The target is a DUF2513 domain-containing protein from Pseudomonadota.

Target sequence: MRVDLEYLKGFLDVVLDSEHPDFRIDHDDIKPLWEDDEKLKKLVFHMEILSDQGLIESSTDSPGIGFRRMGTGGFNVSLKPLRLTAKGHQFAADLSKPGVFGQLKSSFRDAGPSETVKVVFALGKKALEKKLDDLLE

Starting minibinder sequence: SEEEAEAEYERLAEEAFEEFMDFVEDEFPEGGPQMFRMPFPFRNIQGRPVPPRVFEVDPNKREEFRRRFLREAREARRQ

Folding the sequences together gives this model.
Amino acid sequence: MRVDLEYLKGFLDVVLDSEHPDFRIDHDDIKPLWEDDEKLKKLVFHMEILSDQGLIESSTDSPGIGFRRMGTGGFNVSLKPLRLTAKGHQFAADLSKPGVFGQLKSSFRDAGPSETVKVVFALGKKALEKKLDDLLE
Amino acid sequence: SEEEAEAEYERLAEEAFEEFMDFVEDEFPEGGPQMFRMPFPFRNIQGRPVPPRVFEVDPNKREEFRRRFLREAREARRQ
């Protein structure tokens, strides 16, 4: 399975729109993303990428983000509170800056997870520099 | 036979229960009730997938939960 950039952006938008400091995947806006086994596989894939990159983590003391592959098939899920890390907030903010998502999709669609994160930060920095130049003029 | 199919279903349900409880205990070793989603990785008597269930599970009440889980798995087989 490859990173789906539109999916990833949509997931982060839902998390950012939450009025709570944490998010849980049993929230009404996230439940549709795992209502069947195929959707759950896609959610697990993208959430594990976010976790591997240090962008989300558990709000509890238990390690991991609550997924375990079963020998009998499928996933066991812990419905525990999760949060965006400081790096995760920066990533989501940079991804939402003008032009960043568009350039990511057009020029870096096939980038791996780590390169995708690095590119978003680089594009976000350029977007900030442009905005500051415009304001100081 | 039907007896063999039922015995295999029970074996799979017990195996799934043990894997699930290993996960629960790893997630919350100090105990207390927490919410978990678990698939039933097997099919009912009509050959249809058993839907996943959400459980509030307390690792300190393992035997109580085991009996509830196995009862619900048997009921799900007949649907």
């Amino acid at each position: 399975m490859r990173v789906d950039l539109e999916y990833l952006k949509g997931f982060l938008d839902v998390v950012l729109d939450s009025e709570h400091p944490d998010f849980r995947i049993d929230h009404d806006d996230i439940k549709p993303l795992w209502e069947d086994d195929e959707k759950l596989k896609k959610l697990v894939f993208h959430m594990e990428i976010l976790s591997d990159q240090g962008l989300i983590e558990s709000s509890t003391d238990s390690p991991g983000i609550g997924f375990r592959r079963m020998g009998t098939g499928g996933f066991n899920v812990s419905l525990k509170p999760l949060r965006l890390t400081a790096k995760g907030h920066q990533f989501a903010a940079d991804l939402s800056k003008p032009g960043v998502f568009g350039q990511l999709k057009s020029s870096f669609r096939d980038a791996g997870p780590s390169e995708t994160v690095k590119v978003v930060f680089a594009l976000g920095k350029k977007a900030l520099e442009k905005k500051l130049d415009d304001l100081l003029e | 036979s039907e007896e063999e199919a039922e015995a295999e279903y029970e074996r799979l349900a017990e195996e799934a229960f043990e894997e699930f409880m290993d996960f629960v205990e790893d997630e919350f070793p100090e105990g207390g009730p927490q919410m978990f989603r678990m698939p039933f990785p097997f099919r009912n008597i009509q050959g249809r997938p058993v839907p996943p269930r959400v459980f509030e599970v307390d690792p300190n009440k393992r035997e109580e939960f085991r009996r509830r889980f196995l009862r619900e798995a048997r009921e799900a087989r007949r649907q």

Every structure and outcome here is a computed prediction, untested by experiment.

## Variant 1

Problem: What does P39I, in the binder's first strand, do to the starting design?

Solution: Predicted affinity rises, and this variant becomes the template for further mutations. Pro39 touches the target's Met70, Gly74 and Phe75, whereas isoleucine reaches Trp34, Leu40 and Val77 and makes a backbone hydrogen bond with Phe75. Both the hydrophobic side chain and the backbone NH, which proline lacks, probably contribute.

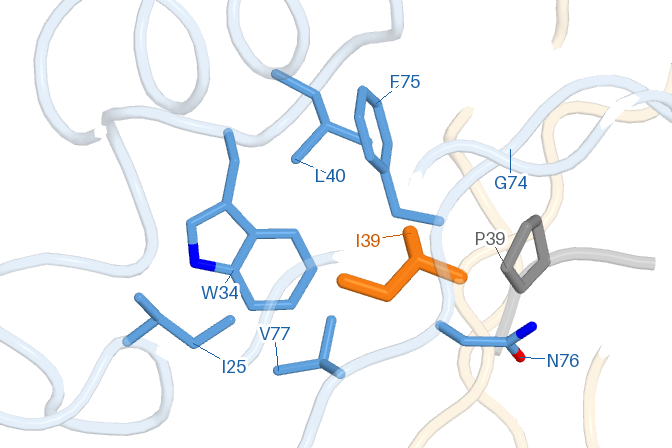
P39I with target Trp34, Leu40, Phe75 and Val77, showing the old side chain in gray, the new in orange and target residues in blue. These views use one predicted model apiece and draw its polar contacts as dashes; the discussion ignores those that don't recur across predictions.

## Variant 2

Problem: How does the charge reversal E19K, in the first helix, fare?

Solution: It is expected to hurt badly. Glu19 hydrogen-bonds to the target's Thr72 and to the backbone of Gly71 and Thr72. Lysine's side chain cannot accept hydrogen bonds, a plausible cause, though the variant yields no reliable complex to inspect.

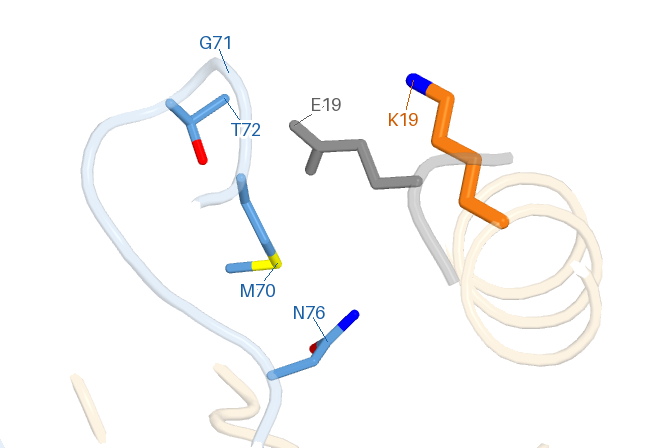
E19K beside target Met70, Gly71 and Thr72.

## Variant 3

Problem: What follows from R37M in the first strand?

Solution: Predicted affinity holds about level, so Arg37 stays. Arginine pairs its backbone with target Val77 and touches Leu79. Methionine keeps both interactions and adds packing against Ile25, Trp34 and Val77, but the binder's Met38 and Ile39 lose contacts, perhaps cancelling the gain.

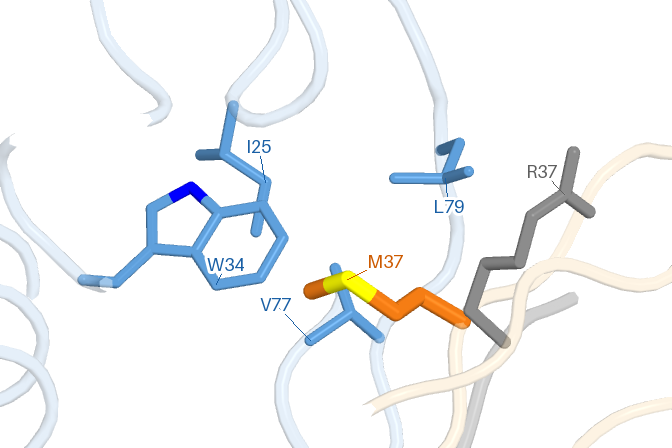
R37M among target Ile25, Trp34, Val77 and Leu79.

## Variant 4

Problem: What about R37L at the same position?

Solution: This mutation is expected to help and joins the template. Leucine keeps arginine's interactions while also settling against target Trp34 and Val77. Its compact, branched shape may suit this hydrophobic patch, although the contacts alone do not explain its advantage over methionine.

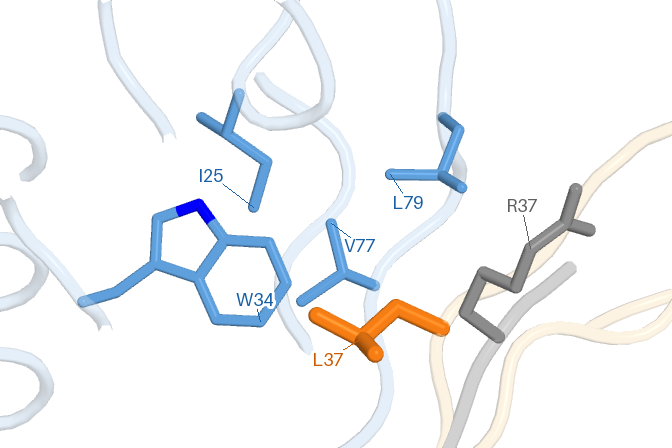
R37L among target Ile25, Trp34, Val77 and Leu79.

## Variant 5

Problem: What is the effect of P52Q in a binder loop?

Solution: Predicted affinity rises, and Gln52 is carried forward. Proline has no lasting contact with the target, while glutamine hydrogen-bonds to the backbone of target Trp34. Its longer, polar side chain seems to provide an extra attachment point.

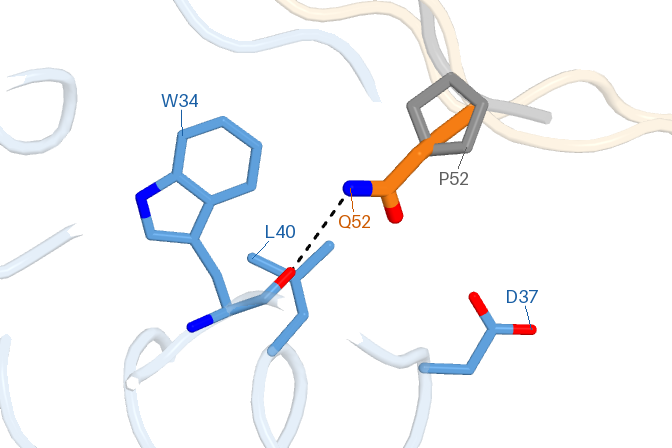
P52Q near target Trp34, Asp37 and Leu40.

## Variant 6

Problem: How do A16T and E27I in the first helix combine with P41E in a loop?

Solution: Predicted affinity falls steeply, and the template is unchanged. The binder can no longer be placed with confidence. Isoleucine cannot reproduce Glu27's hydrogen bond to target Ser78 or salt bridge to Lys80, and P41E replaces a ring resting on target Thr72, Gly73 and Gly74. Ala16 only grazes the target, but this variant cannot separate the three effects.

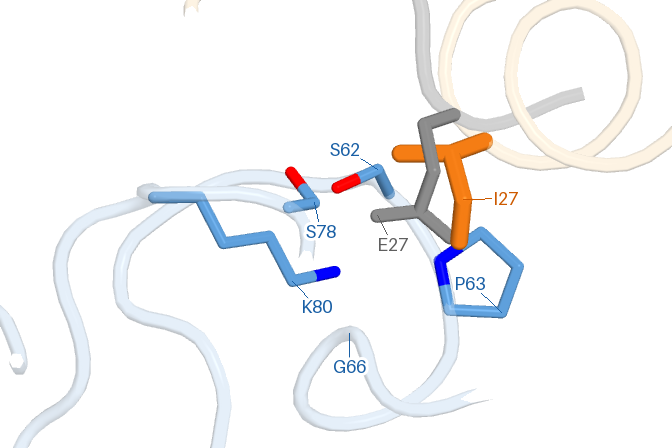
E27I near target Ser78 and Lys80.

## Variant 7

Problem: What happens with L12I, E19W and F23W, all in the first helix?

Solution: Together they are expected to hurt severely, and no dependable complex emerges. In the template, Leu12 touches target Thr72, Glu19 bonds to that same loop, and Phe23 lies across target Gly66, Arg68 and Asn76 through Ser78. Two tryptophans may crowd this surface, though no single mutation can be blamed.

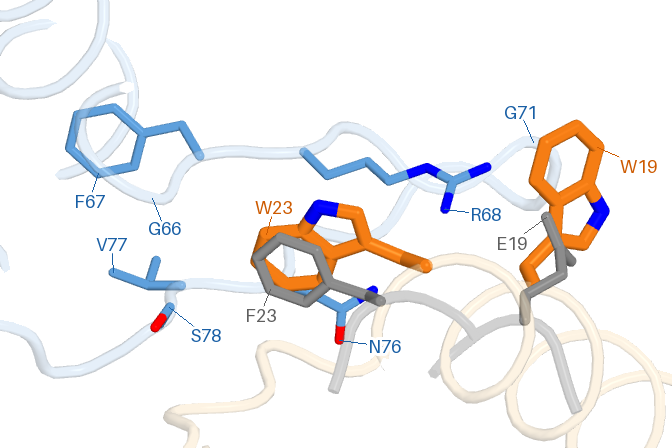
F23W and E19W with target Arg68, Gly71 and Asn76.

## Variant 8

Problem: How does F28N in a loop fare with Q34M and M35E in the first strand?

Solution: The set is expected to help, and all three enter the template. Glu35 keeps methionine's backbone bond and packing with target Leu79 and adds a salt bridge to Arg24, despite the target's like-charged Asp26 nearby. A faint contact with target Ser78 and Lys80 passes from binder position 28 to 34. The salt bridge is a plausible contributor, but its effect is not isolated.

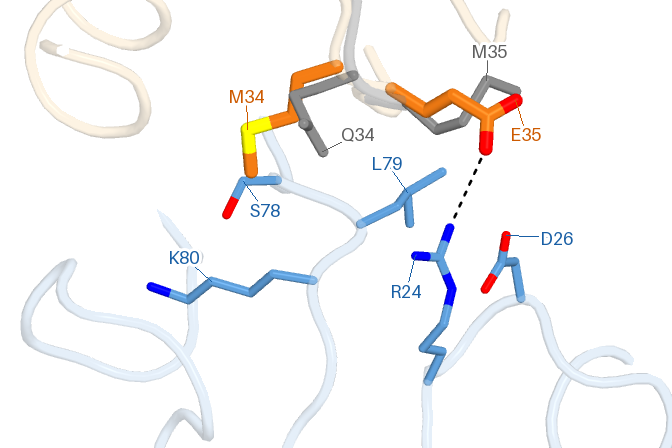
M35E and Q34M with target Arg24, Asp26, Leu79 and Lys80.

## Variant 9

Problem: What does L37Y do in the first strand?

Solution: Predicted affinity falls, so Leu37 remains. Tyrosine retains the contacts with target Trp34 and Val77 and reaches Leu79, but the binder's Val54 loses its own contact with that residue. The larger ring may disturb neighboring packing.

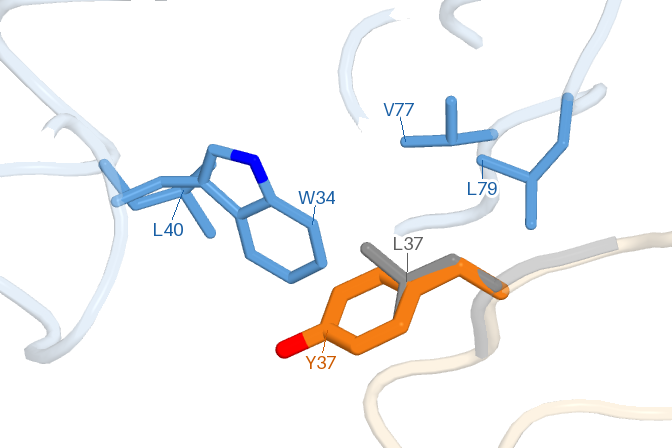
L37Y among target Trp34, Leu40, Val77 and Leu79.

## Variant 10

Problem: What comes of A7E and Y9F in the first helix, plus I45A in a loop?

Solution: The combination is expected to hurt and is dropped. None of these positions steadily touches the target before or after, so contacts offer no explanation. An effect on the binder's own fold is possible.

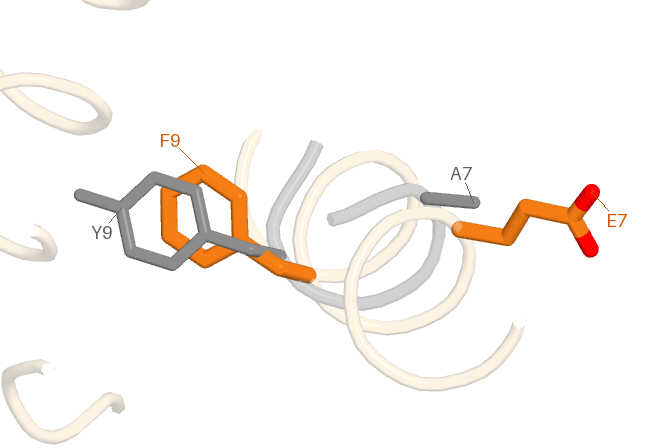
A7E and Y9F, with no target residue close enough to draw.

## Variant 11

Problem: How does the loop mutation Q52V compare with the template?

Solution: It brings a large fall in predicted affinity. Gln52 now rests against target Trp34, which the shorter valine scarcely reaches, and binder Val54 also loses touch with target Leu79. Valine's branching near the backbone may reshape the loop.

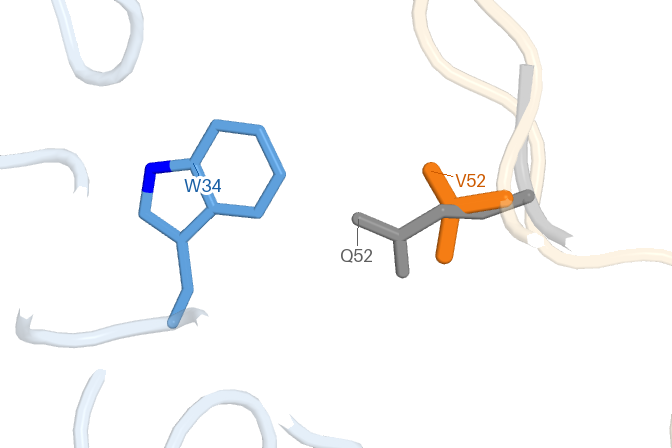
Q52V beside target Trp34.

## Variant 12

Problem: What results from D26E and E27N in the first helix, with P41N in a loop?

Solution: Predicted affinity falls sharply. Glu26 keeps the salt bridge to target Arg68 but loses the packing, while Asn27 gives up the bonds to target Ser78 and Lys80. Asn41 touches only Gly73 of the target loop that proline covers. These losses probably add up, in unknown shares.

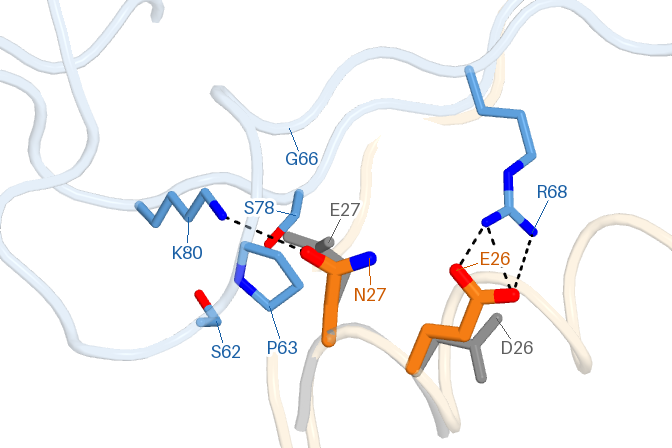
E27N and D26E with target Arg68, Ser78 and Lys80.

## Variant 13

Problem: What does A16T do alone?

Solution: Predicted affinity is essentially unchanged, and the template keeps Ala16. Either side chain merely brushes target Thr72. This suggests that the loss in variant 6 comes from E27I, P41E or both.

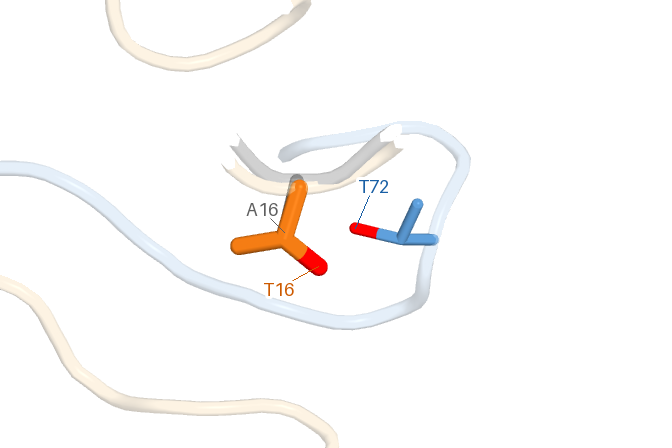
A16T beside target Thr72.

## Variant 14

Problem: How does E19S, a small polar replacement in the first helix, perform?

Solution: It is expected to hurt greatly. Serine loses glutamate's hydrogen bonds to target Gly71 and Thr72 and only skims Met70 and Asn76. The binder's Leu12 and Phe23 also shed contacts. Serine can accept hydrogen bonds but appears too short to reach the loop.

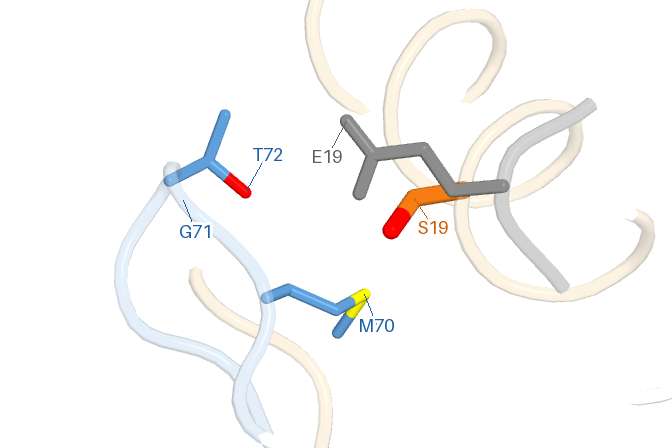
E19S with target Met70, Gly71 and Thr72.

## Variant 15

Problem: What is the result of F23S, one helical turn along?

Solution: Predicted affinity falls a long way. Phe23 spreads over target Gly66 through Arg68, Met70, and Asn76 through Ser78. Serine touches Arg68 and hydrogen-bonds to Asn76, which apparently cannot make up for the surface buried by the ring.

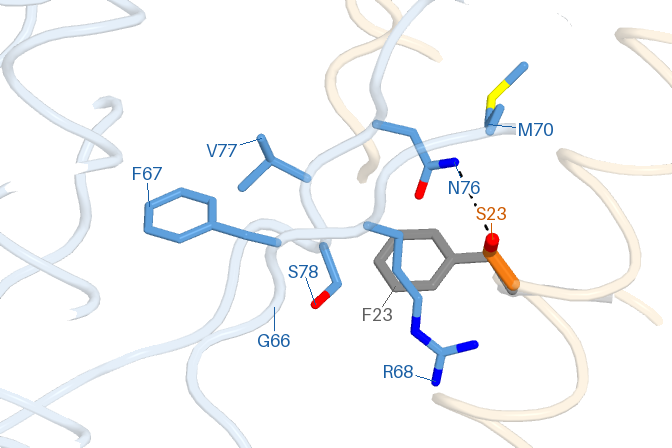
F23S over target Phe67, Arg68, Met70, Asn76 and Val77.

## Variant 16

Problem: Does F20L in the first helix change anything?

Solution: It is expected to hurt. Leucine still touches target Asn76, but binder Phe23 loses target Met70, which binder Met38 picks up, and binder Asp26 loses its packing against target Arg68. The ring of Phe20 may help position its neighbors.

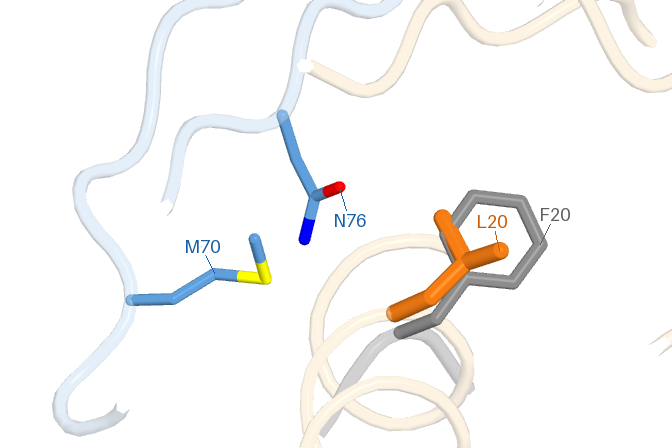
F20L near target Met70 and Asn76.

## Variant 17

Problem: How do E19D and D22N in the first helix fare with F36Y in the first strand?

Solution: Predicted affinity falls heavily. Asp19 still touches target Met70 but loses the hydrogen bonds to Gly71 and Thr72. Asn22 grazes target Arg68 and Tyr36 rests on target Ser78, much as their predecessors do. The shortened acid is the likeliest cause, though it is not tested alone.

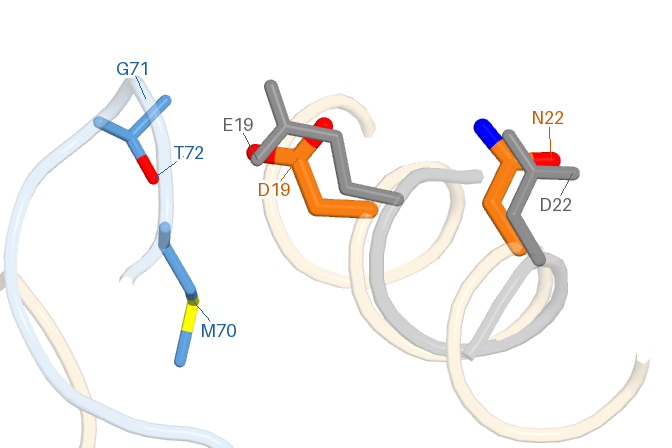
E19D and D22N with target Met70, Gly71 and Thr72.

## What the target wants

The best design is variant 8, which carries F28N, Q34M, M35E, R37L, P39I and P52Q. Its predicted affinity is far above that of the starting design, and its interface is modelled with confidence.

Final sequence: SEEEAEAEYERLAEEAFEEFMDFVEDENPEGGPMEFLMIFPFRNIQGRPVPQRVFEVDPNKREEFRRRFLREAREARRQ

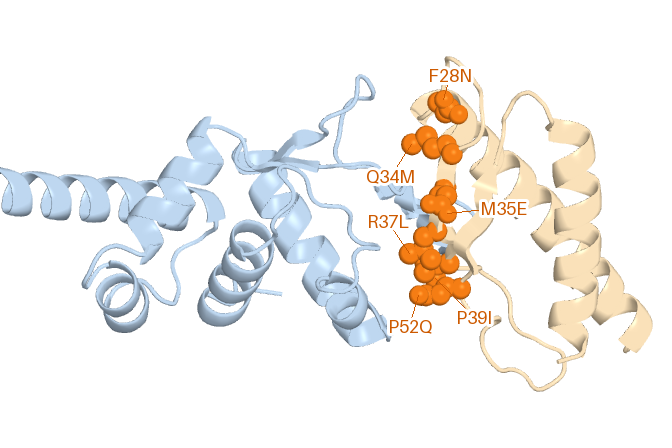
The final complex, with the target in pale blue, the binder in pale orange and side chains that differ from the start as orange spheres.

The predictions favor a binder strand whose backbone pairs with target Leu79, Val77 and Phe75 through positions 35, 37 and 39. Position 39 suits a hydrophobic residue with a free backbone NH, and position 37 prefers leucine to arginine, methionine or tyrosine. Glutamate at 35 can reach target Arg24, though its predicted benefit is seen only in combination. Nearby, glutamine at 52 engages target Trp34.

On the binder's helix, they favor a full-length glutamate at 19 for the target's Gly71 and Thr72, and phenylalanines at 20 and 23. Grouped mutations also support keeping Asp26 and Glu27 opposite target Arg68 and Lys80, and Pro41 against the target loop from Thr72 to Gly74.

They argue most strongly against shortening or reversing the charge of binder Glu19, trading the ring at 23 for a small polar group, and placing valine at 52. Even positions that make no steady contact with the target cannot be assumed free to change.